A minibinder against a YokE-like PH domain

The binder covers a hydrophobic surface on a YokE-like PH domain-containing protein from unclassified Candidatus Saccharibacteria. Loops rich in phenylalanine form most of this surface, with a further phenylalanine and a tryptophan on strands. Target and binder are modeled together, so every structure and binding outcome here is computed rather than measured.

Target sequence: MDKGTEKLYDVAIKAHDILFSANTVFPFTLFPNTITIDREKVTIVHRPFFRMAKIVSVRIHDLLNVESDVGPFFGTLHLTSRYFLNNPESINFLWRSETAKAQRLLQGYIIAQHEKVNCSNIPKDELIVLLDDLGRGASD

Starting binder: NNFDDLSPEKRANLRAFFREDPEKLLKMLEEIREMVRKMLAIYGGEEIYRILKKLERVIEFVRSLQ

In silico complex, binder last:
């Protein structure tokens, strides 16, 4: 098996490890918008109308910033990538706790990248805990 | 899925949110219900019908908090 094919299998395996997933809260969105974080990317699926979907994926390598606006019950997550600096991607009406968790995991990934930490061999459940802990240091 | 599948924590958070101004929330939910009914009349289908039923259960829940 050549190195290019081995690399593709490794990427595919990492994409199947879902670290976090959440849907926006009914009835504030009639069709659920979804945020999913795996080992390689964060994906937001917007469903603005019946049978419509807009899918935005940001590779973790390209993620520059994550911000959250958290109210007493719900929150909004804002993502900034090197490829859309002027148009941050947002997802609104997540549960407050899910907004905070997503922000902590993504902030943990940003920190790990800045510190050049290799997360690829860390088991999924341990990685979630470690990223969450890293993200708590940057947000609270 | 449906409203009754929420965890106890999420259900408690919804209850607290709904209690802040249930009359305003009910008015908003009823307007959304009419919009969904119009969508059902135009497009039909099981998915829109299930959304309407789920919305009606939320409305019933909010009314029960008053």
């Amino acid at each position: 098996m050549d190195k290019g094919t081995e690399k593709l299998y490794d990427v595919a395996i990492k994409a199947h490890d879902i670290l976090f997933s959440a849907n926006t809260v009914f009835p504030f969105t009639l069709f659920p918008n979804t945020i999913t974080i795996d080992r390689e990317k964060v994906t937001i699926v917007h469903r603005p109308f019946f049978r419509m979907a807009k899918i935005v994926s940001v590779r973790i390598h390209d993620l520059l910033n994550v911000e959250s606006d958290v109210g007493p019950f719900f929150g909004t997550l804002h993502l900034t990538s090197r490829y859309f600096l002027n148009n941050p991607e947002s997802i609104n009406f997540l549960w407050r706790s899910e907004t905070a968790k997503a922000q902590r995991l993504l902030q943990g990934y940003i920190i790990a990248q800045h510190e050049k930490v290799n997360c690829s061999n860390i088991p999924k459940d341990e990685l979630i805990v470690l990223l969450d802990d890293l993200g708590r240091g940057a947000s609270d | 899925n449906n409203f009754d599948d929420l965890s106890p924590e999420k259900r408690a958070n919804l209850r607290a949110f709904f209690r802040e101004d249930p009359e305003k929330l009910l008015k908003m939910l009823e307007e959304i219900r009419e919009m969904v009914r119009k969508m059902l009349a135009i497009y039909g289908g099981e998915e829109i019908y299930r959304i309407l039923k789920k919305l009606e259960r939320v409305i019933e829940f909010v009314r029960s908090l008053q």

The binder has 66 residues and three helices. In helix 1, K10, N13 and L14 rest on target W95, and K10 forms a salt bridge with target E98. Binder A16, F17 and E20 meet target F73, with F17 also reaching target F28 and F74. Helix 2 runs past target P27, L30, F31, F49 and F50, while helix 3 covers target F26, P27, F31 and F50. All mutations are in the binder, and each step is made on and compared with the best design so far.

Step 1 makes N13→A, F17→Y and L55→I, and the predicted outcome is no real change in binding. Residue 13 trades target W95 for F73, Y17 keeps the aromatic partners of F17, and I55 adds target L30 to F26. The tyrosine appears to be accommodated, although opposing effects could be cancelling. The starting design stays.

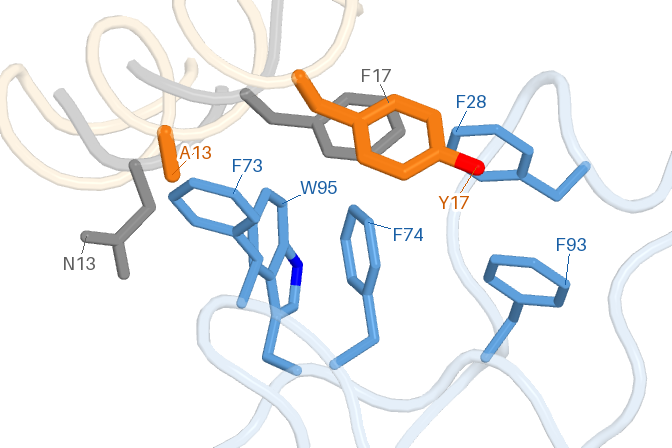
F17→Y and N13→A beside target F28, F73, F74 and W95, with old side chains in gray, new ones in orange and target residues in blue. Only one of the repeated predictions is pictured each time, with dashes for its possible hydrogen bonds; the text counts only contacts that most of the models share.

Step 2 pairs N13→A with I32→K, and the computed outcome is strongly positive for binding. A13 again moves to target F73, and binder L14 gains target F74. K32 lies on target L30 as isoleucine did, plausibly using its hydrocarbon stem while its charge stays in water. These helix 1 shifts also appear in step 1 without a gain, so the contacts do not settle which mutation matters. Both are carried forward.

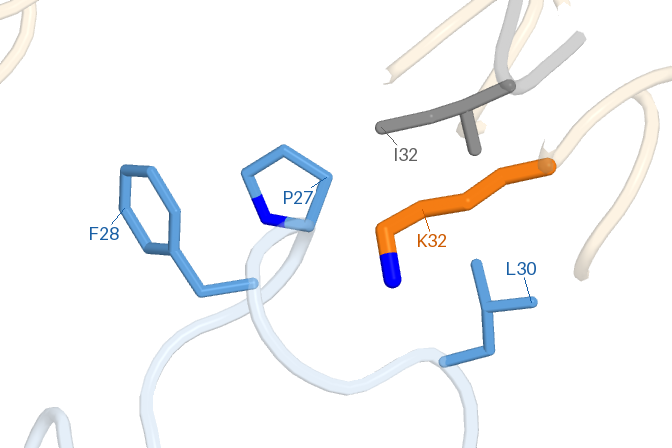
I32→K near target P27, F28 and L30.

Once N2→D and F17→I are made in step 3, the predicted interaction is severely undermined. The binder has no reliable placement. Loop residue N2 has no lasting target contact to lose, whereas F17 sits among target F28, F73 and F74, so the missing ring is the likelier cause. Neither mutation is kept.

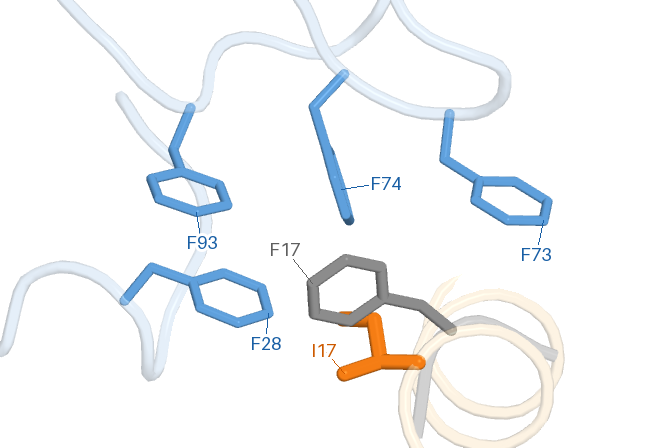
F17→I among target F28, F73 and F74, with the designs superposed.

Step 4 tests E20→D, K32→L and M39→L against the best design so far, and modeled binding is much weaker. D20 loses a marginal contact with target F73, and L32 still meets target L30. L39 keeps target F49 but loses F31, perhaps because a branched leucine cannot reach as methionine does. The set is dropped.

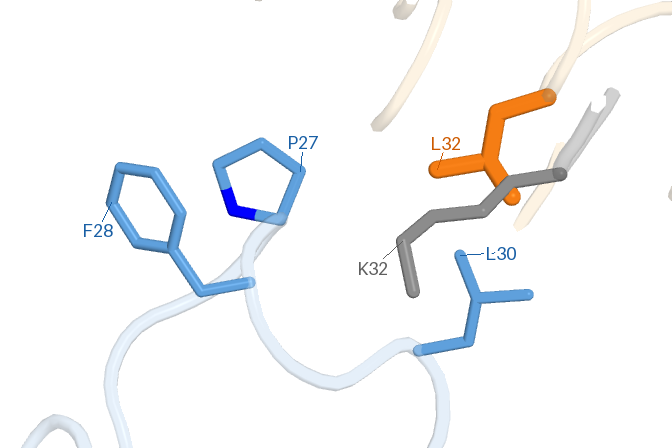
K32→L near target P27, F28 and L30.

In step 5, the F17→M and V36→I changes decrease predicted affinity. The binder sits differently: M17 leaves target F28 and F73, keeps F74 and picks up V25, F26, P27 and F93, while residue 36 moves from target L30 to F49. A flexible methionine may locate helix 1 less well than a rigid ring. Neither is retained.

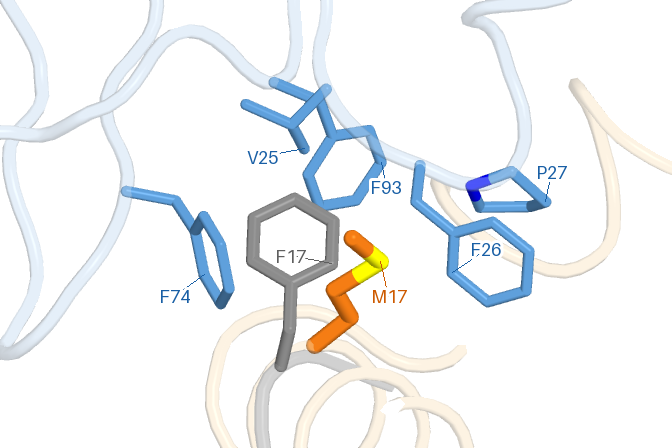
F17→M with target V25, F26, P27, F74 and F93, the old binder overlaid on the new pose.

Step 6 brings L6→V, K10→M and A13→M, and the outcome is a large predicted loss of binding. The model cannot place the binder with confidence. The mutations disturb the L6 and K10 contacts with target W95 and put a long side chain where alanine meets target F73, so crowding is one possibility. All are discarded.

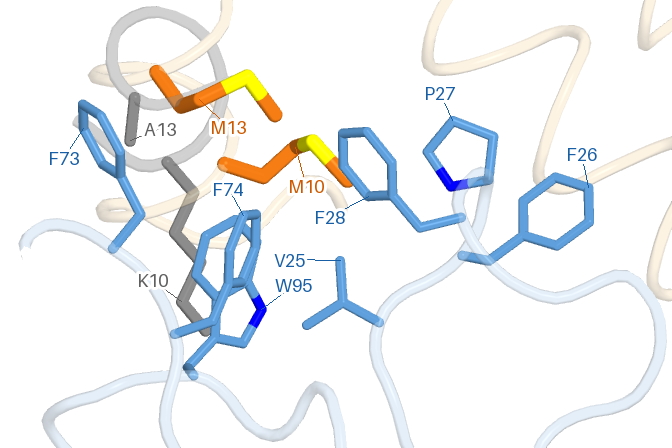
A13→M and K10→M near target F26, F73, F74 and W95.

For L6→V with A13→L in step 7, the computed outcome is strongly negative. The pose shifts, with L13 on target F74 and W95 instead of F73, and binder V6, K10 and L14 all off W95. The larger leucine may displace its neighbors, though the shorter loop residue could contribute. The pair is set aside.

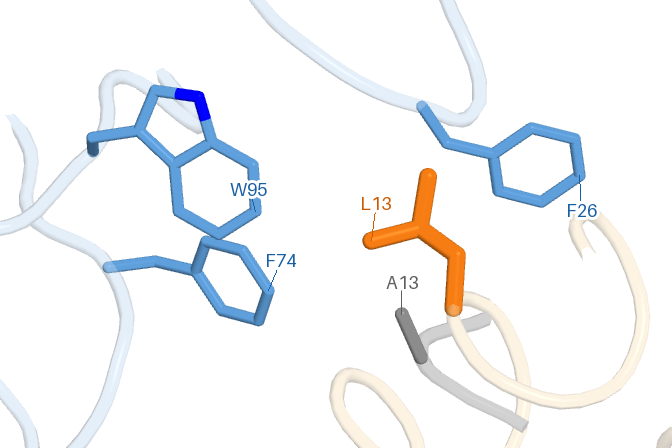
A13→L with target F26, F74 and W95, the old binder overlaid on the new pose.

With A13→G, K32→A and I51→L in place in step 8, the modeled interaction is greatly weakened. G13 only grazes target F73, and binder V36 loses target L30, though A32 still touches it. L51 adds target F26 to F31. Glycine removes a packing methyl and tends to destabilize helices, which may contribute. None is kept.

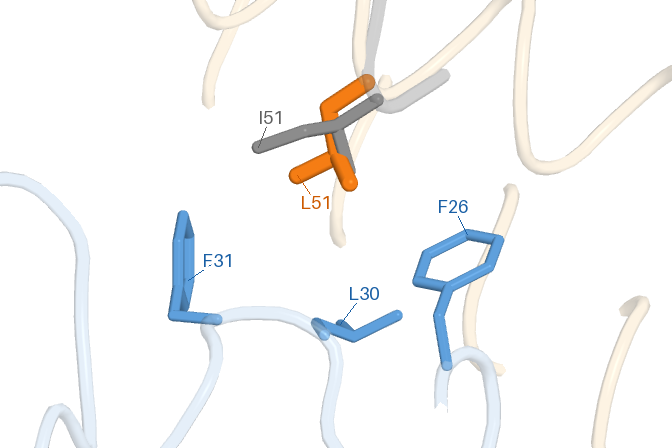
I51→L beside target F26, L30 and F31.

Step 9 sets A16→K and F17→L against the best design so far, and predicted binding is far weaker. No dependable complex emerges. Both original residues contact target F73, and the variant puts a long, charged side chain beside that ring while removing the aromatic at 17. Either could be harmful, and both are dropped.

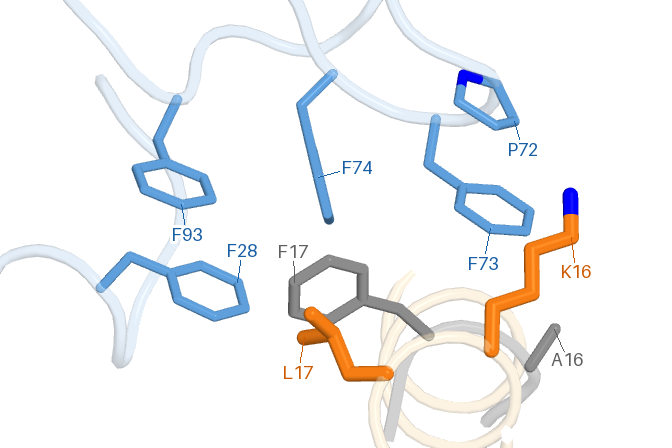
F17→L and A16→K near target F28, F73 and F74, with the designs superposed.

In step 10, L14→E and I48→V lower the computed affinity. L14 lies against target F74 and W95, but E14 only brushes target V25, F26, P27 and W95. V48 keeps target F50. A carboxylate on this nonpolar patch seems the more probable liability, and the pair is not carried forward.

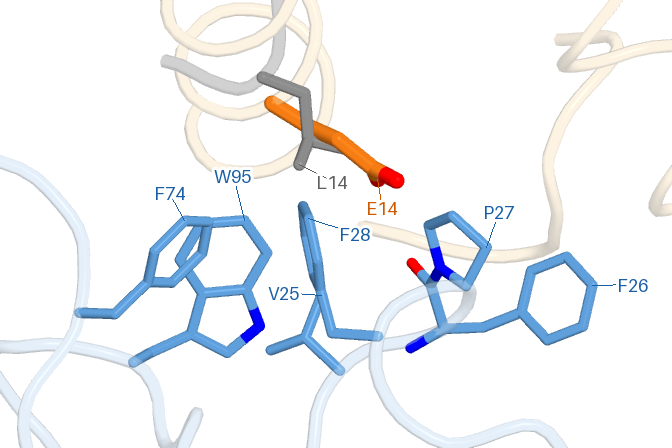
L14→E near target V25, F26, P27, F74 and W95.

The outcome of A13→V, L14→I and L29→K in step 11 is a steep fall in predicted binding. The binder's position becomes uncertain. Two β-branched residues, which suit helices less well, replace those facing target F73, F74 and W95, and a charge replaces the leucine on target P27. These effects cannot be separated, and none of the mutations stays.

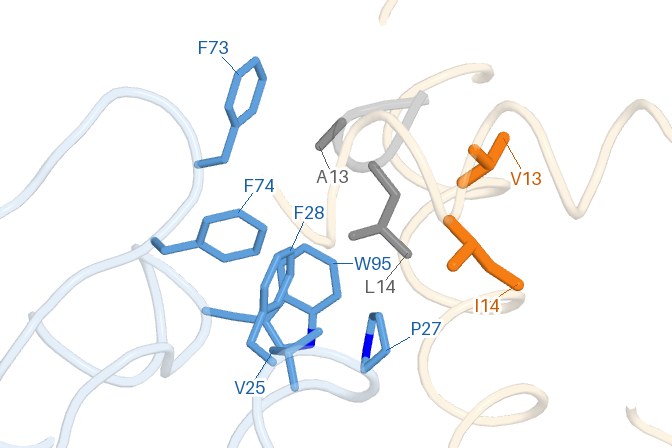
L14→I and A13→V near target F73, F74 and W95, with the designs superposed.

Step 12 combines F17→L and F18→R, with a computed outcome that is sharply negative. In a different pose, L17 meets target V25, F74 and F93 but not F28 or F73, and R18 loses the light touch of F18 on target F28. As with methionine, a nonpolar side chain without a ring seems unable to hold the arrangement. Both are discarded.

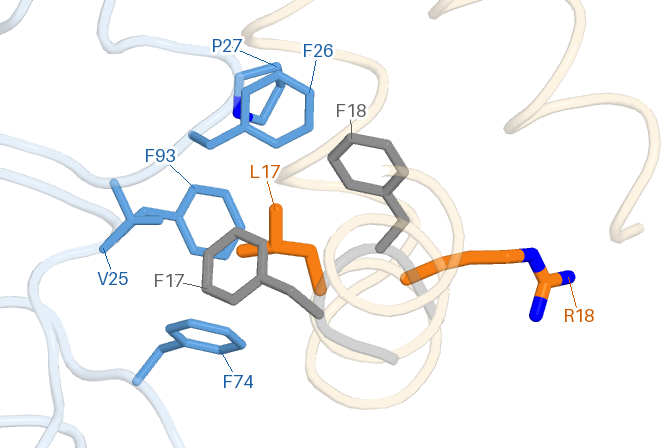
F17→L and F18→R with target V25, F74 and F93, the old binder overlaid on the new pose.

Once step 13 introduces L14→N and K54→F, the predicted interaction is badly undermined. The model finds no convincing pose. Asparagine takes away the leucine's nonpolar contact with target F74 and W95, a plausible cost, but the new ring at 54, next to target F26, may also be responsible. Neither is kept.

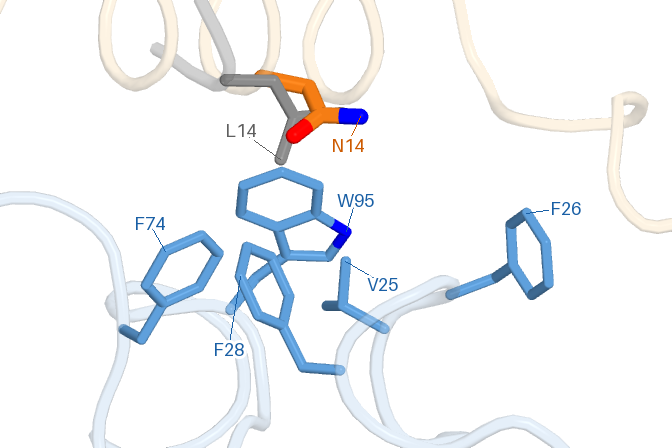
L14→N near target F28, F74 and W95.

Step 14 compares K10→L, E47→Y and I48→V with the best design so far, and modeled binding is much stronger. Y47 reaches target F31 as well as F50, replacing a charge with a ring between two phenylalanines. V48 stays on target F50, and L10 lightly touches target V25, F26, P27, F28 and W95. Binder E9 gains target W95 and I51 gains target F26, while L14 leaves target F74 and W95 and F17 leaves target F73. A better nonpolar match is a reasonable explanation, though no mutation is isolated. All three are carried forward.

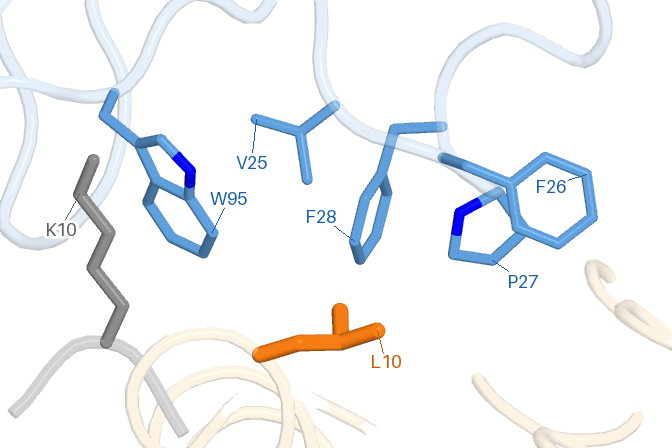
K10→L with target V25, F26, P27, F28 and W95, the old binder overlaid on the new pose.

In step 15, A13→I, Y43→V and I51→Y greatly decrease predicted affinity. No placement is trustworthy. The variant adds bulk where A13 meets target F73 and F74 and where I51 meets target F26, and removes the ring that spans target F49 and F50. Any of these could spoil the fit, and all are dropped.

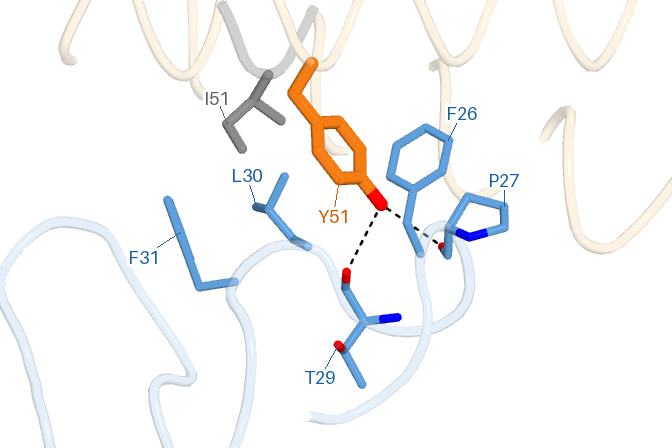
I51→Y beside target F26, L30 and F31.

Step 16 makes A13→E, L55→K and V58→F, and the outcome is a major loss of computed binding. The binder does not settle into a clear pose. Charges now replace nonpolar residues facing target F73, F74 and F26, where shedding water would probably be costly, and a large ring replaces the valine on target P27. The set is not retained.

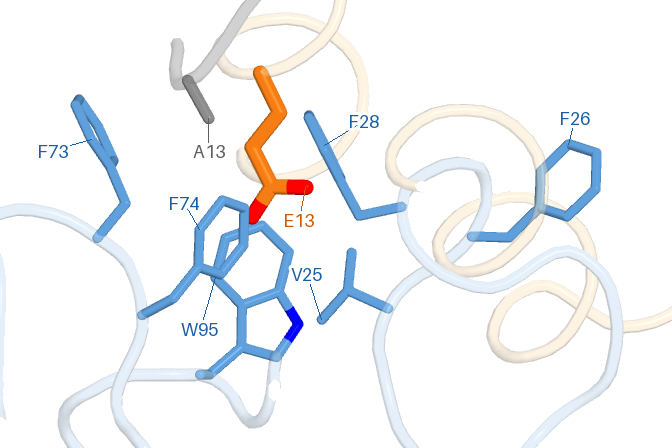
A13→E near target F73, F74 and W95, with the designs superposed.

For A12→V, Y47→K and I51→R in step 17, the computed outcome is heavily negative. The complex is again poorly defined. A12 is marginal to target F73, so the likelier problem is two positive charges replacing the side chains on target F26, F31 and F50. None is kept.

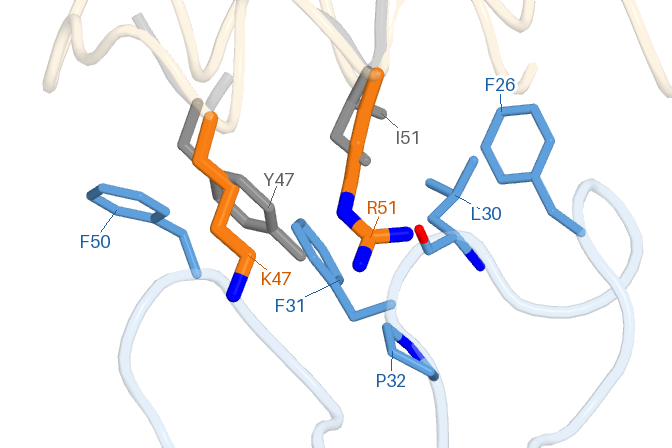
I51→R and Y47→K near target F26, F31 and F50, with the designs superposed.

After L10→F and L55→I in step 18, the predicted interaction is weakened. F10 rests more firmly on target V25, F26, P27 and W95, and I55 adds target P27 to F26, but binder L29 and V58 both lose P27. The local gains may come at the expense of the wider fit. Both mutations are dropped.

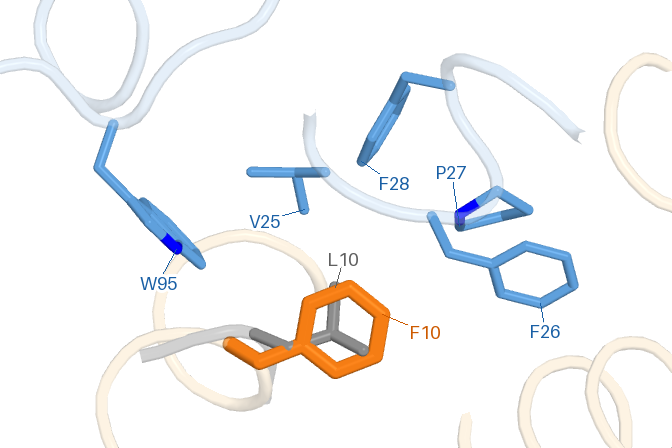
L10→F beside target V25, F26, P27, F28 and W95.

Step 19 tests F17→N, M28→F and I51→W, and modeled binding is far weaker. N17 loses target F74 and scarcely reaches target F28. The binder's new F28 keeps the methionine's contact with target F28, and W51 stays on target F26. Binder M39 gains target F50, but Y47 loses target F31. The missing ring at 17 and crowding by tryptophan are both plausible causes, and the set is discarded.

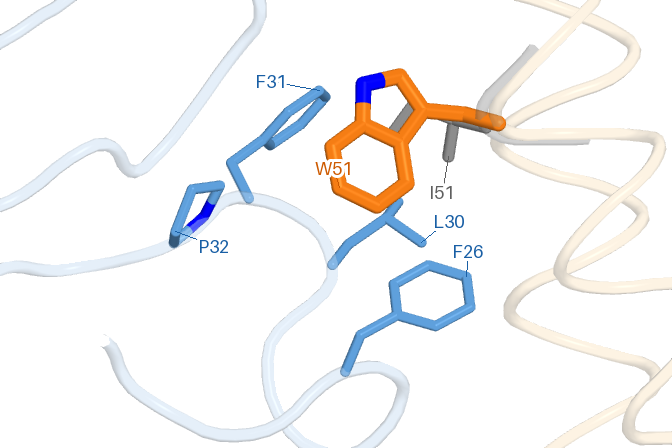
I51→W beside target F26, L30, F31 and P32.

The best design overall comes from step 14 and carries K10→L, N13→A, I32→K, E47→Y and I48→V. It has a confidently modeled interface and is predicted to bind far better than the start.

Final binder: NNFDDLSPELRAALRAFFREDPEKLLKMLEEKREMVRKMLAIYGGEYVYRILKKLERVIEFVRSLQ

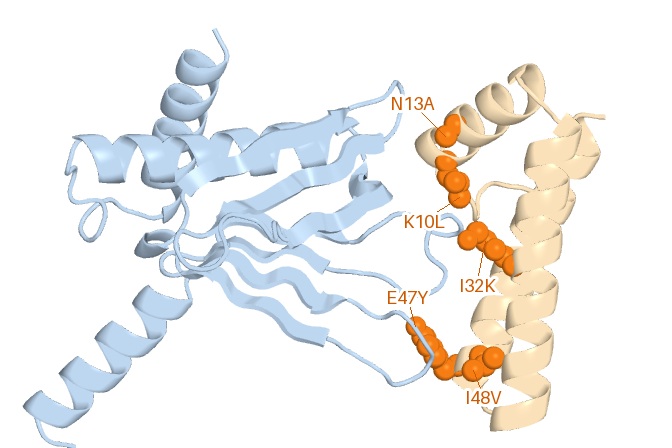
The final complex, with the target in pale blue, the binder in pale orange and side chains that differ from the start as orange spheres.

The predictions favor a close nonpolar fit to this target's aromatic surface, with the caution that every step changes several residues at once. In helix 1 they favor alanine at 13 against target F73 and F74, alanine at 16 on F73, leucine at 10 and 14, and an aromatic ring at 17 against target F28 and F74. In helix 2, the favored design places M28 on target F28, L29 on P27, K32 on P27 and L30, V36 on L30, M39 on F31 and F49, and Y43 on F49 and F50. In helix 3, it uses a ring at 47 between target F31 and F50, valine at 48 on F50, I51, K54 and L55 on F26, and V58 on P27.

The predictions disfavor variants that give up the ring at 17, put glycine or anything larger than alanine at 13, place polar residues at 14, or bring charge or large rings to 51. Lysine is accommodated at 32 and 54, probably because its stem can pack while its tip stays wet. Extra bulk or extra contacts alone do not bring stronger predicted binding.